# A nanobody against a DUF2202 domain-containing protein

The surface covered by this nanobody combined a helical face, bearing both hydrophobic and charged side chains, with a proline-rich loop and a second loop that offered exposed backbone. It belonged to a DUF2202 domain-containing protein from the Cyanobacteriota/Melainabacteria group.

Target sequence: MSLKHLSLTLLLGGAVFSPFWLAASAAPLNPPPKAVSLSHLAETEKLAYDLYVHLGQQWNHPVFLQIQTAERRHLQGLRSLLNQRQLFDPTQALANGQFSEKEIQTLYQKLKAKGELSLQKSLEVGLEIEELDILDLKQWQSQTQDPAEVQTAEHLIQASGRHLQAFYRALAASGGTYQPQYLSETEFQKFLSSAHSQHGRGHHF

Starting nanobody: DVQLQASGGGSVQAGGSLRLSCVASQNISSFRVLGWYRQVPGSQRERVALISTDGIDYAGSVEGRFTISRDNAKNSIYLQMNNLKPEDSAVYYCRAFNYRDYWGQGTQVTVSS

This is the structural model for those sequences.
């Protein structure tokens, strides 16, 4: 059920249109998922970085080496944002492969083991991570009212989309196939077909 | 440590309806992905329906006939299956993901001609 049919408007003397969320107080059948924190995002960026470093060392495929550099910058950016906001940074004192969120630690172990099985499996791990990053970043973007956070989320979503494309192409070149694990099929295909944005950095990653 | 209990399967004539339920032992409000999958013997599980932050998605073969939903107050995920066809016969599994995958034990749906 789409939200587009919630256009019913109550006119209350010079009134502004009621916020969409007040109209949605009638409890939609598919309520939104729980909020995503900046601390969680920092841990998921660390997850991506730590896995791509490990799998890059094991398989030597250039996609891991190129993308791990971007993930390091993204993690550093999120750490800076946590510091600016005087928020707890769970990643600051953790070693490579260690996470404070128990479920992220478990996912790291699972994805590491999968990626160690073969190059194709390691590329599938990259796709799974980038799908999950996009899912969480879109959730974060939708829940924040800070324009700087909206812009940061958009930048990270676009970067993860480019990473998704790169892993997908690498997997296809190796003869593998992939079906999305976390994104809808429609959204997954949207990121695979997106034109590259121009950032003035002189390179497409 | 999250357990999913699927129910509501059974036998039905083609054109009939069933409603599957999946009850979680813990709060599902924070889950990133909720879904229903199905499997026939000898095949891989296929995605039937999914709820994620980017919306709801259905396999093309069930679009317009099946509806996935959730009720966070009851820690439950549902699949309403209308206009059932013999090719819908399978074991149906619910899924919940929050950086760890949880699967229900499955519930058999059998649709006869």
């Amino acid at each position: 059920m789409s939200l587009k049919h919630l256009s019913l408007t109550l006119l209350l003397g010079g009134a502004v249109f009621s916020p969409f969320w007040l109209a949605a107080s009638a409890a939609p059948l598919n309520p939104p998922p729980k909020a995503v924190s900046l601390s969680h995002l920092a841990e998921t960026e660390k997850l991506a970085y730590d896995l791509y470093v490990h799998l890059g060392q094991q398989w030597n495929h250039p996609v891991f080496l190129q993308i791990q550099t971007a993930e390091r910058r993204h993690l550093q950016g999120l750490r800076s944002l946590l510091n600016q906001r005087q928020l707890f940074d769970p990643t600051q004192a953790l070693a490579n492969g260690q996470f404070s969120e128990k479920e992220i630690q478990t996912l790291y172990q699972k994805l590491k083991a999968k990626g160690e099985l073969s190059l194709q499996k390691s590329l599938e791990v990259g796709l799974e991570i980038e799908e999950l990053d996009i899912l969480d970043l879109k959730q974060w973007q939708s829940q924040t009212q800070d324009p700087a956070e909206v812009q940061t989320a958009e930048h990270l979503i676009q970067a993860s989309g480019r990473h998704l494309q790169a892993f997908y192409r690498a997997l296809a070149a190796s003869g593998g196939t992939y079906q999305p694990q976390y994104l809808s099929e429609t959204e997954f295909q949207k990121f695979l077909s997106s034109a590259h944005s121009q950032h003035g950095r002189g390179h497409h990653f | 440590d999250v357990q999913l209990q699927a129910s509501g399967g059974g036998s039905v004539q083609a054109g009939g309806s069933l409603r599957l339920s999946c009850v979680a032992s813990q709060n599902i409000s924070s889950f990133r992905v909720l879904g229903w999958y199905r499997q026939v013997p000898g095949s891989q599980r296929e995605r039937v329906a999914l709820i994620s932050t980017d919306g709801i998605d259905y396999a093309g073969s069930v679009e317009g006939r099946f509806t996935i939903s959730r009720d966070n107050a009851k820690n439950s995920i549902y699949l309403q299956m209308n206009n059932l066809k013999p090719e819908d016969s399978a074991v149906y599994y619910c899924r919940a993901f929050n950086y760890r995958d949880y699967w229900g034990q499955g519930t058999q749906v059998t649709v006869s001609s």

All structures and outcomes here were computed predictions, not laboratory measurements. Residues are numbered sequentially along each chain, not by an antibody scheme. Each step modified the current lead, the best design up to that point.

1. Relative to the starting design, T53L seemed to leave predicted complex formation unaffected. In CDR2, threonine had rested against target P33 and L135 and hydrogen-bonded to the L135 backbone. Leucine gave up that bond but extended the packing to target Q139, plausibly an even trade. The change was not kept.

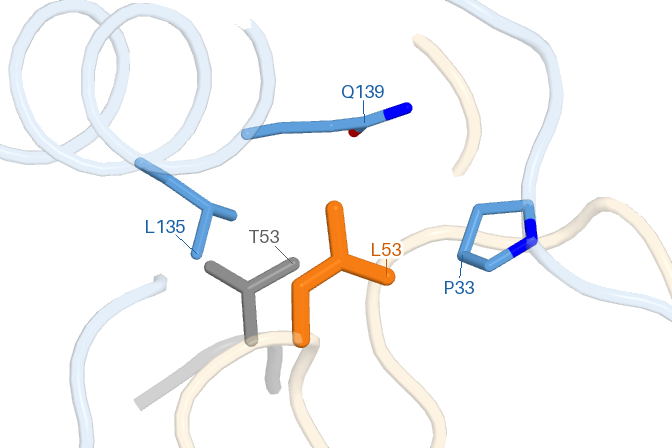
T53L beside target P33, L135 and Q139, with the old side chain gray, the new one orange and target residues blue. Only one of the repeated predictions is pictured each time, with dashes for its possible hydrogen bonds; the description keeps to bonds found in a majority of the models.

2. With R100L/D101K, predicted binding suffered greatly. In CDR3, R100 had lain against target E103, and D101 had formed a salt bridge with target K110. The variant could not be placed reliably. Lysine facing lysine may have been repulsive, but neither change was tested alone, and both were dropped.

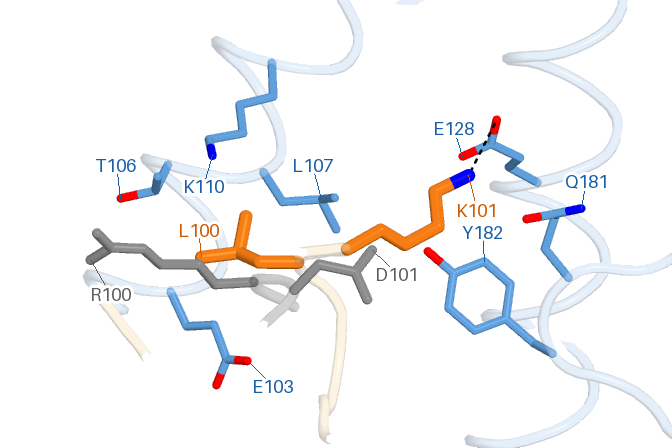
R100L/D101K near target E103, L107 and K110.

3. With D57E installed, the nanobody was predicted to be a superior binder, and it became the current lead. The CDR2 aspartate had contacted target S184. Glutamate also lay against E185 and hydrogen-bonded to the backbone of E185 and T186 and to the T186 side chain. Its extra methylene probably eased the carboxylate toward the start of this target helix, where free backbone amides welcome negative charge.

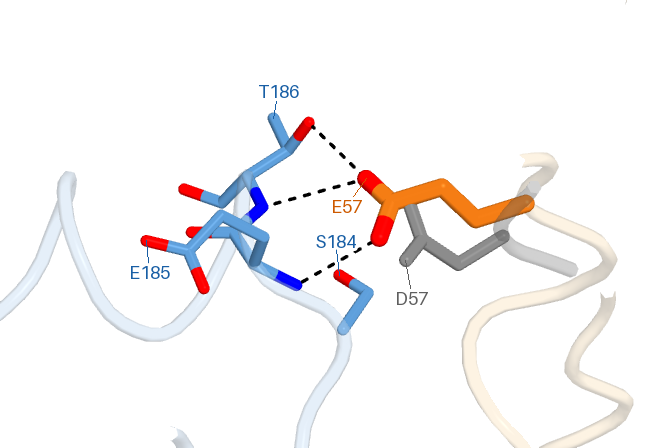
D57E beside target S184, E185 and T186.

4. The model estimated that N98Y diminished binding, and the current lead stood. The CDR3 asparagine had only grazed target E103, whereas tyrosine settled against it and hydrogen-bonded to target E101. These added contacts did not explain the decline.

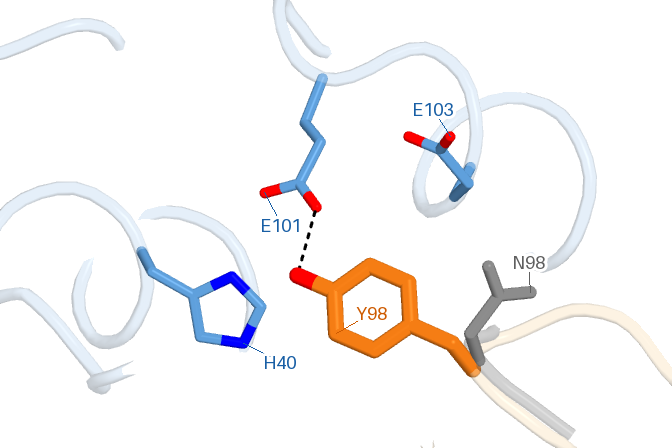
N98Y near target H40, E101 and E103.

5. In the modelled complex, R32H/L50V bound far less favorably than the current lead. In CDR1, R32 had made a salt bridge with target D136 and a hydrogen bond to Q139; histidine, shorter and mostly neutral, scarcely reached L135 and D136. In CDR2, valine lost the contact between L50 and target S184. Either loss could have mattered, and the pair was discarded.

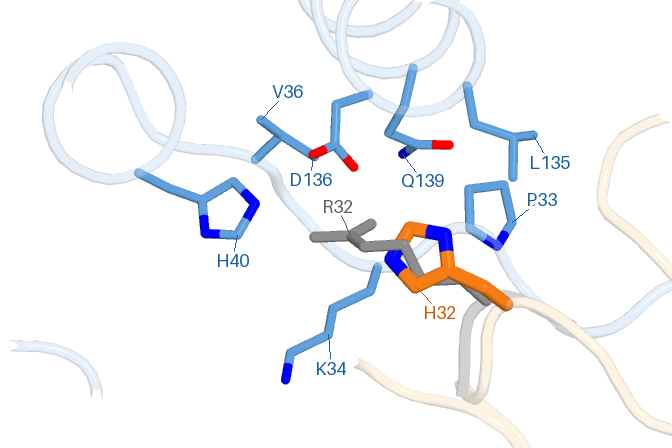
R32H near target L135, D136 and Q139.

6. R95M severely impaired predicted binding and was rejected. The CDR3 arginine had hydrogen-bonded to the backbone of target Q181, and with methionine no dependable arrangement of the complex emerged. Methionine retains much of arginine's length but neither its charge nor its hydrogen-bond donors, which suggested that the polar tip mattered.

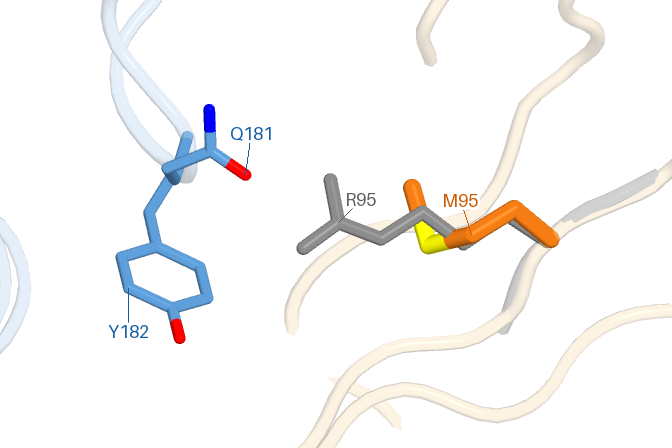
R95M laid onto the earlier design's pose, beside target Q181 and Y182.

7. Relative to the current lead, S29Y/G55I seemed to favor complex formation in the model, and both changes were carried forward. In CDR1, serine had skimmed target P33 and K34; tyrosine lay against P31 and hydrogen-bonded to the P32 backbone. In CDR2, isoleucine brushed target S184 and E187, where glycine had made no lasting contact. Nearby, binder D54 lost both a salt bridge with target K138 and a like-charge approach to E187. Aromatic rings pair well with proline, but the credit could not be divided.

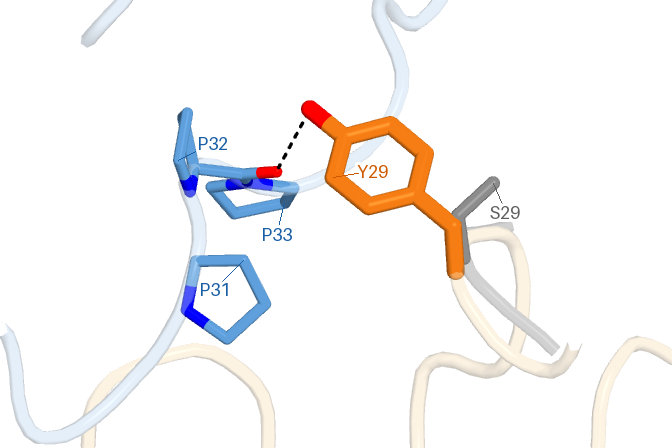
S29Y beside target P31, P32 and P33.

8. In the case of I55R/R95G, computed binding suffered badly, and the pair was set aside. The changes replaced a light hydrophobic contact near target S184 and E187 with a charged residue and removed the side chain bonded to target Q181. No reliable complex resulted. Step 6 made the loss of R95 a likely cause, although I55R could have contributed.

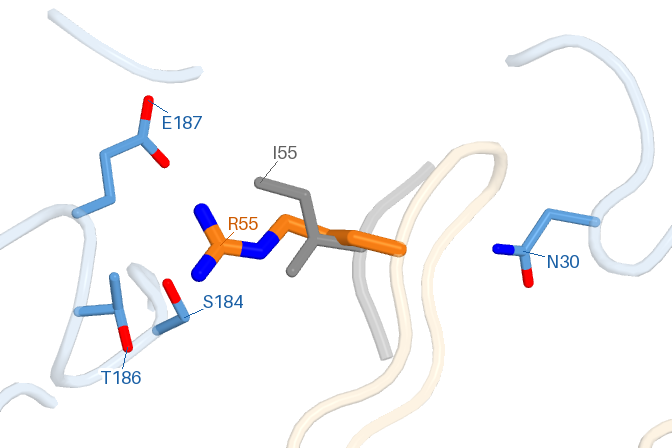
I55R laid onto the earlier design's pose, near target S184, T186 and E187.

9. With E57D/F97Y installed, the nanobody was predicted to be a far inferior binder, and neither change was kept. Aspartate retained glutamate's contacts, so the longer side chain was not strictly needed to make them. In CDR3, tyrosine sat against target L132 and Y182 as phenylalanine had. However, the binder shifted, and its framework R47 lost a hydrogen bond to the target L183 backbone. Reversing step 3 probably cost something, and a hydroxyl may have suited the hydrophobic patch poorly.

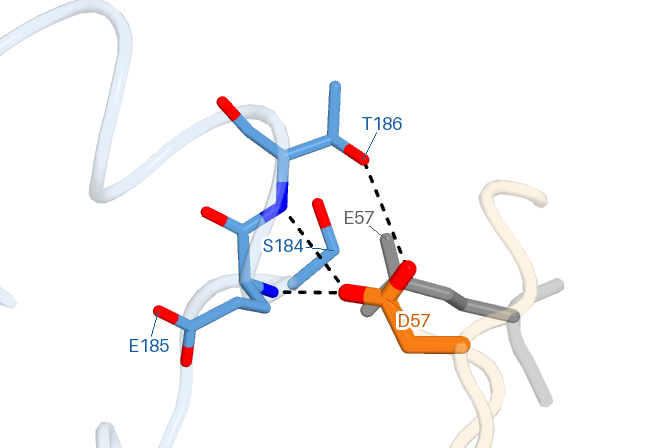
E57D beside target S184, E185 and T186.

10. By the model's estimate, L50M/I56N diminished binding, leaving the current lead in place. Methionine kept leucine's contact with target S184 and added L183. Asparagine grazed target N30, where isoleucine had lacked a steady partner. The contacts offered no clear reason for the result.

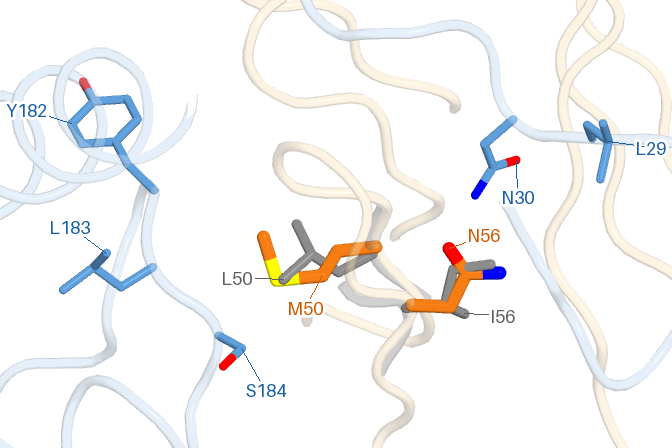
L50M/I56N near target N30, L183 and S184.

11. The Y29F/Y99R variant was predicted to bind less favorably than the current lead and was dropped. Phenylalanine stayed against target P31 but lacked the bond to the P32 backbone. In CDR3, Y99 had nestled among target H40, T44, E103, L107 and L132 while hydrogen-bonding to D136. Arginine instead formed a salt bridge with target E101, close to the like-charged K34, and the binder shifted. The new ion pair may have been poor compensation for a well-seated ring, though the changes were not separated.

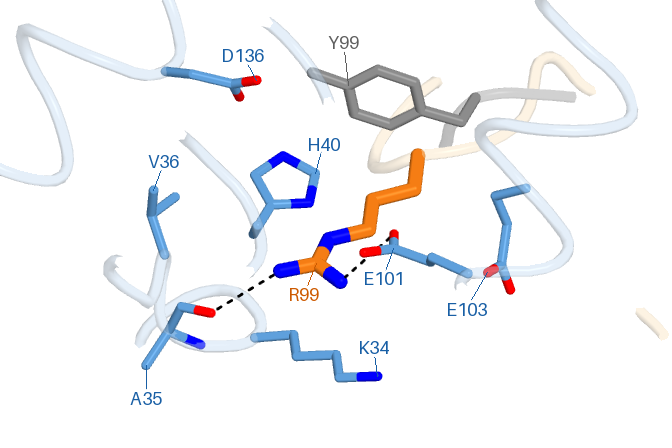
Y99R among target K34, H40, E101, E103 and D136.

12. Y29F/R95S greatly impaired predicted binding and was also discarded. The old residues had hydrogen-bonded to the target backbone at P32 and Q181, respectively, and the variant found no trustworthy placement. Losing both attachments may have been more than the interface could absorb.

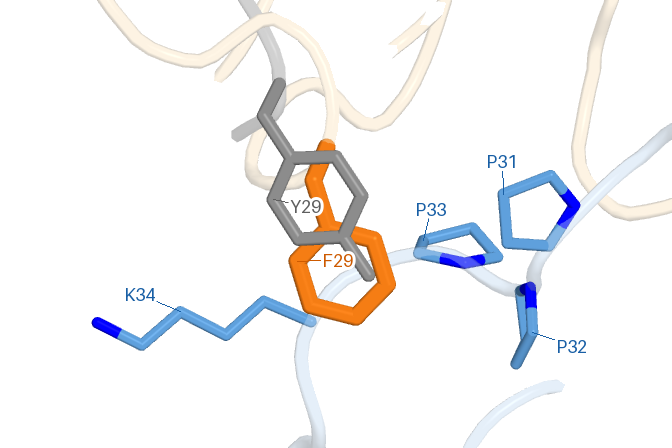
Y29F near target P31, P32, P33 and K34.

13. Compared with the current lead, R32K/T53L appeared to favor complex formation in the model, and the variant took its place. Lysine preserved arginine's salt bridge with target D136 while adding contact with L135 and a hydrogen bond to Q139. Leucine fitted against those same two residues, which threonine by then only skimmed. T53L had been neutral in step 1, so the gain could have come from lysine, from the pairing or from the altered background.

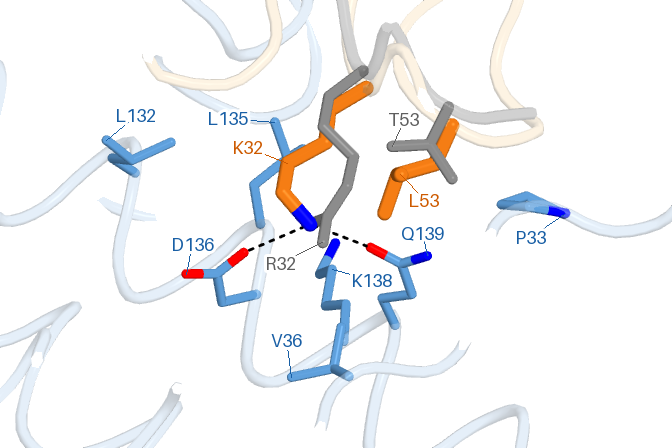
R32K/T53L beside target L135, D136 and Q139.

14. With R95S alone, predicted binding suffered, and arginine was retained. Serine made no steady target contact, presumably being too short to reach the Q181 backbone. The decline was plain, though less severe than in the earlier steps that replaced R95.

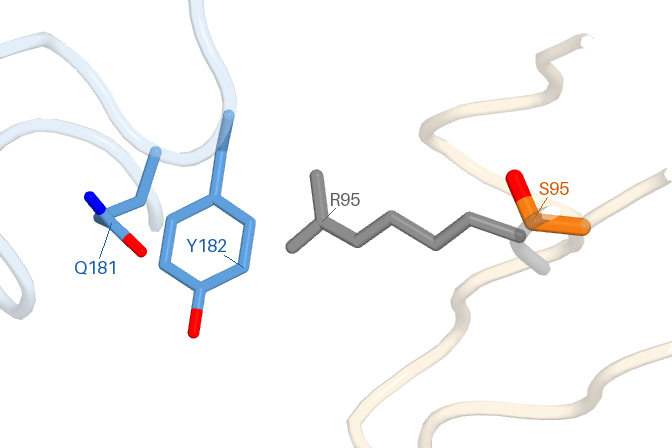
R95S near target Q181 and Y182.

15. With L50W installed, the nanobody was expected to be an inferior binder, and leucine stayed. Leucine had rested on target S184, whereas tryptophan only brushed L183, S184 and E185, and binder Y99 lost contact with target E103. The large ring probably fitted this loop less well.

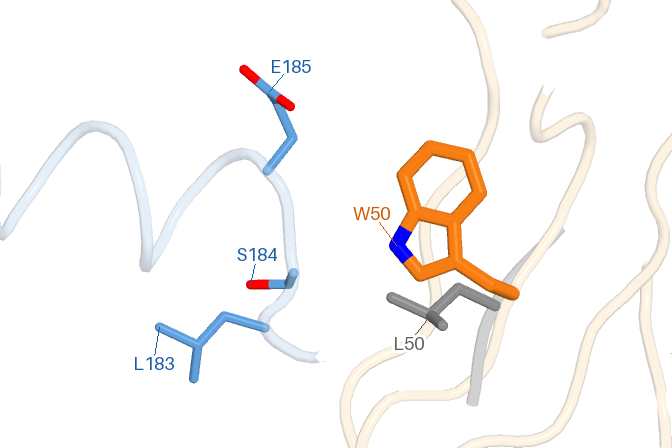
L50W beside target L183, S184 and E185.

The best design came from step 13 and carried S29Y/R32K/T53L/G55I/D57E. It was predicted to bind far better than the starting nanobody, with a confidently modelled interface.

Final sequence: DVQLQASGGGSVQAGGSLRLSCVASQNIYSFKVLGWYRQVPGSQRERVALISLDIIEYAGSVEGRFTISRDNAKNSIYLQMNNLKPEDSAVYYCRAFNYRDYWGQGTQVTVSS

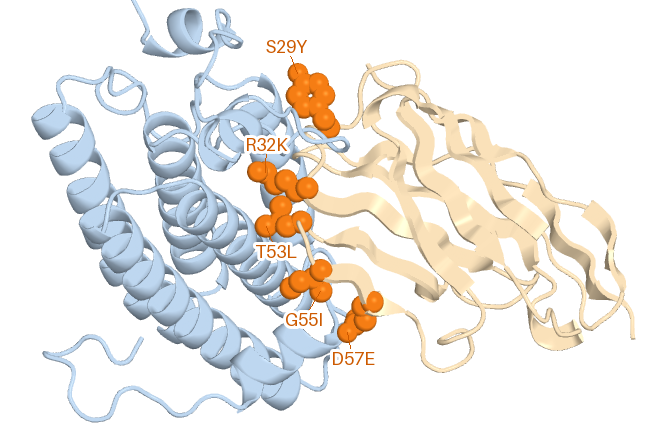
The final complex, with the target pale blue, the binder pale orange and side chains that differ from the start as orange spheres.

On the helical face, the predictions favored aromatic residues from CDR3: F97 against target L132 and Y182, and Y99 seated among the helices and bonded to target D136. They also favored a positive residue at binder position 32 to pair with D136, best as lysine alongside L53, both meeting target L135 and Q139.

Around the target's loops, the favored design relied on backbone hydrogen bonds: binder R95 to Q181, S52 to Y182, R47 to L183, and E57 to E185 and T186. Single changes supported arginine at 95, glutamate at 57 and leucine at 50. Y29, which finally lay against target K34, was favored jointly with I55.

The predictions argued against replacing R95, or placing tryptophan at 50 or tyrosine at 98. Less directly, through paired changes, they discouraged histidine at 32, tyrosine at 97, arginine at 99 and charge reversal at 101. Added contacts alone did not ensure better predicted binding.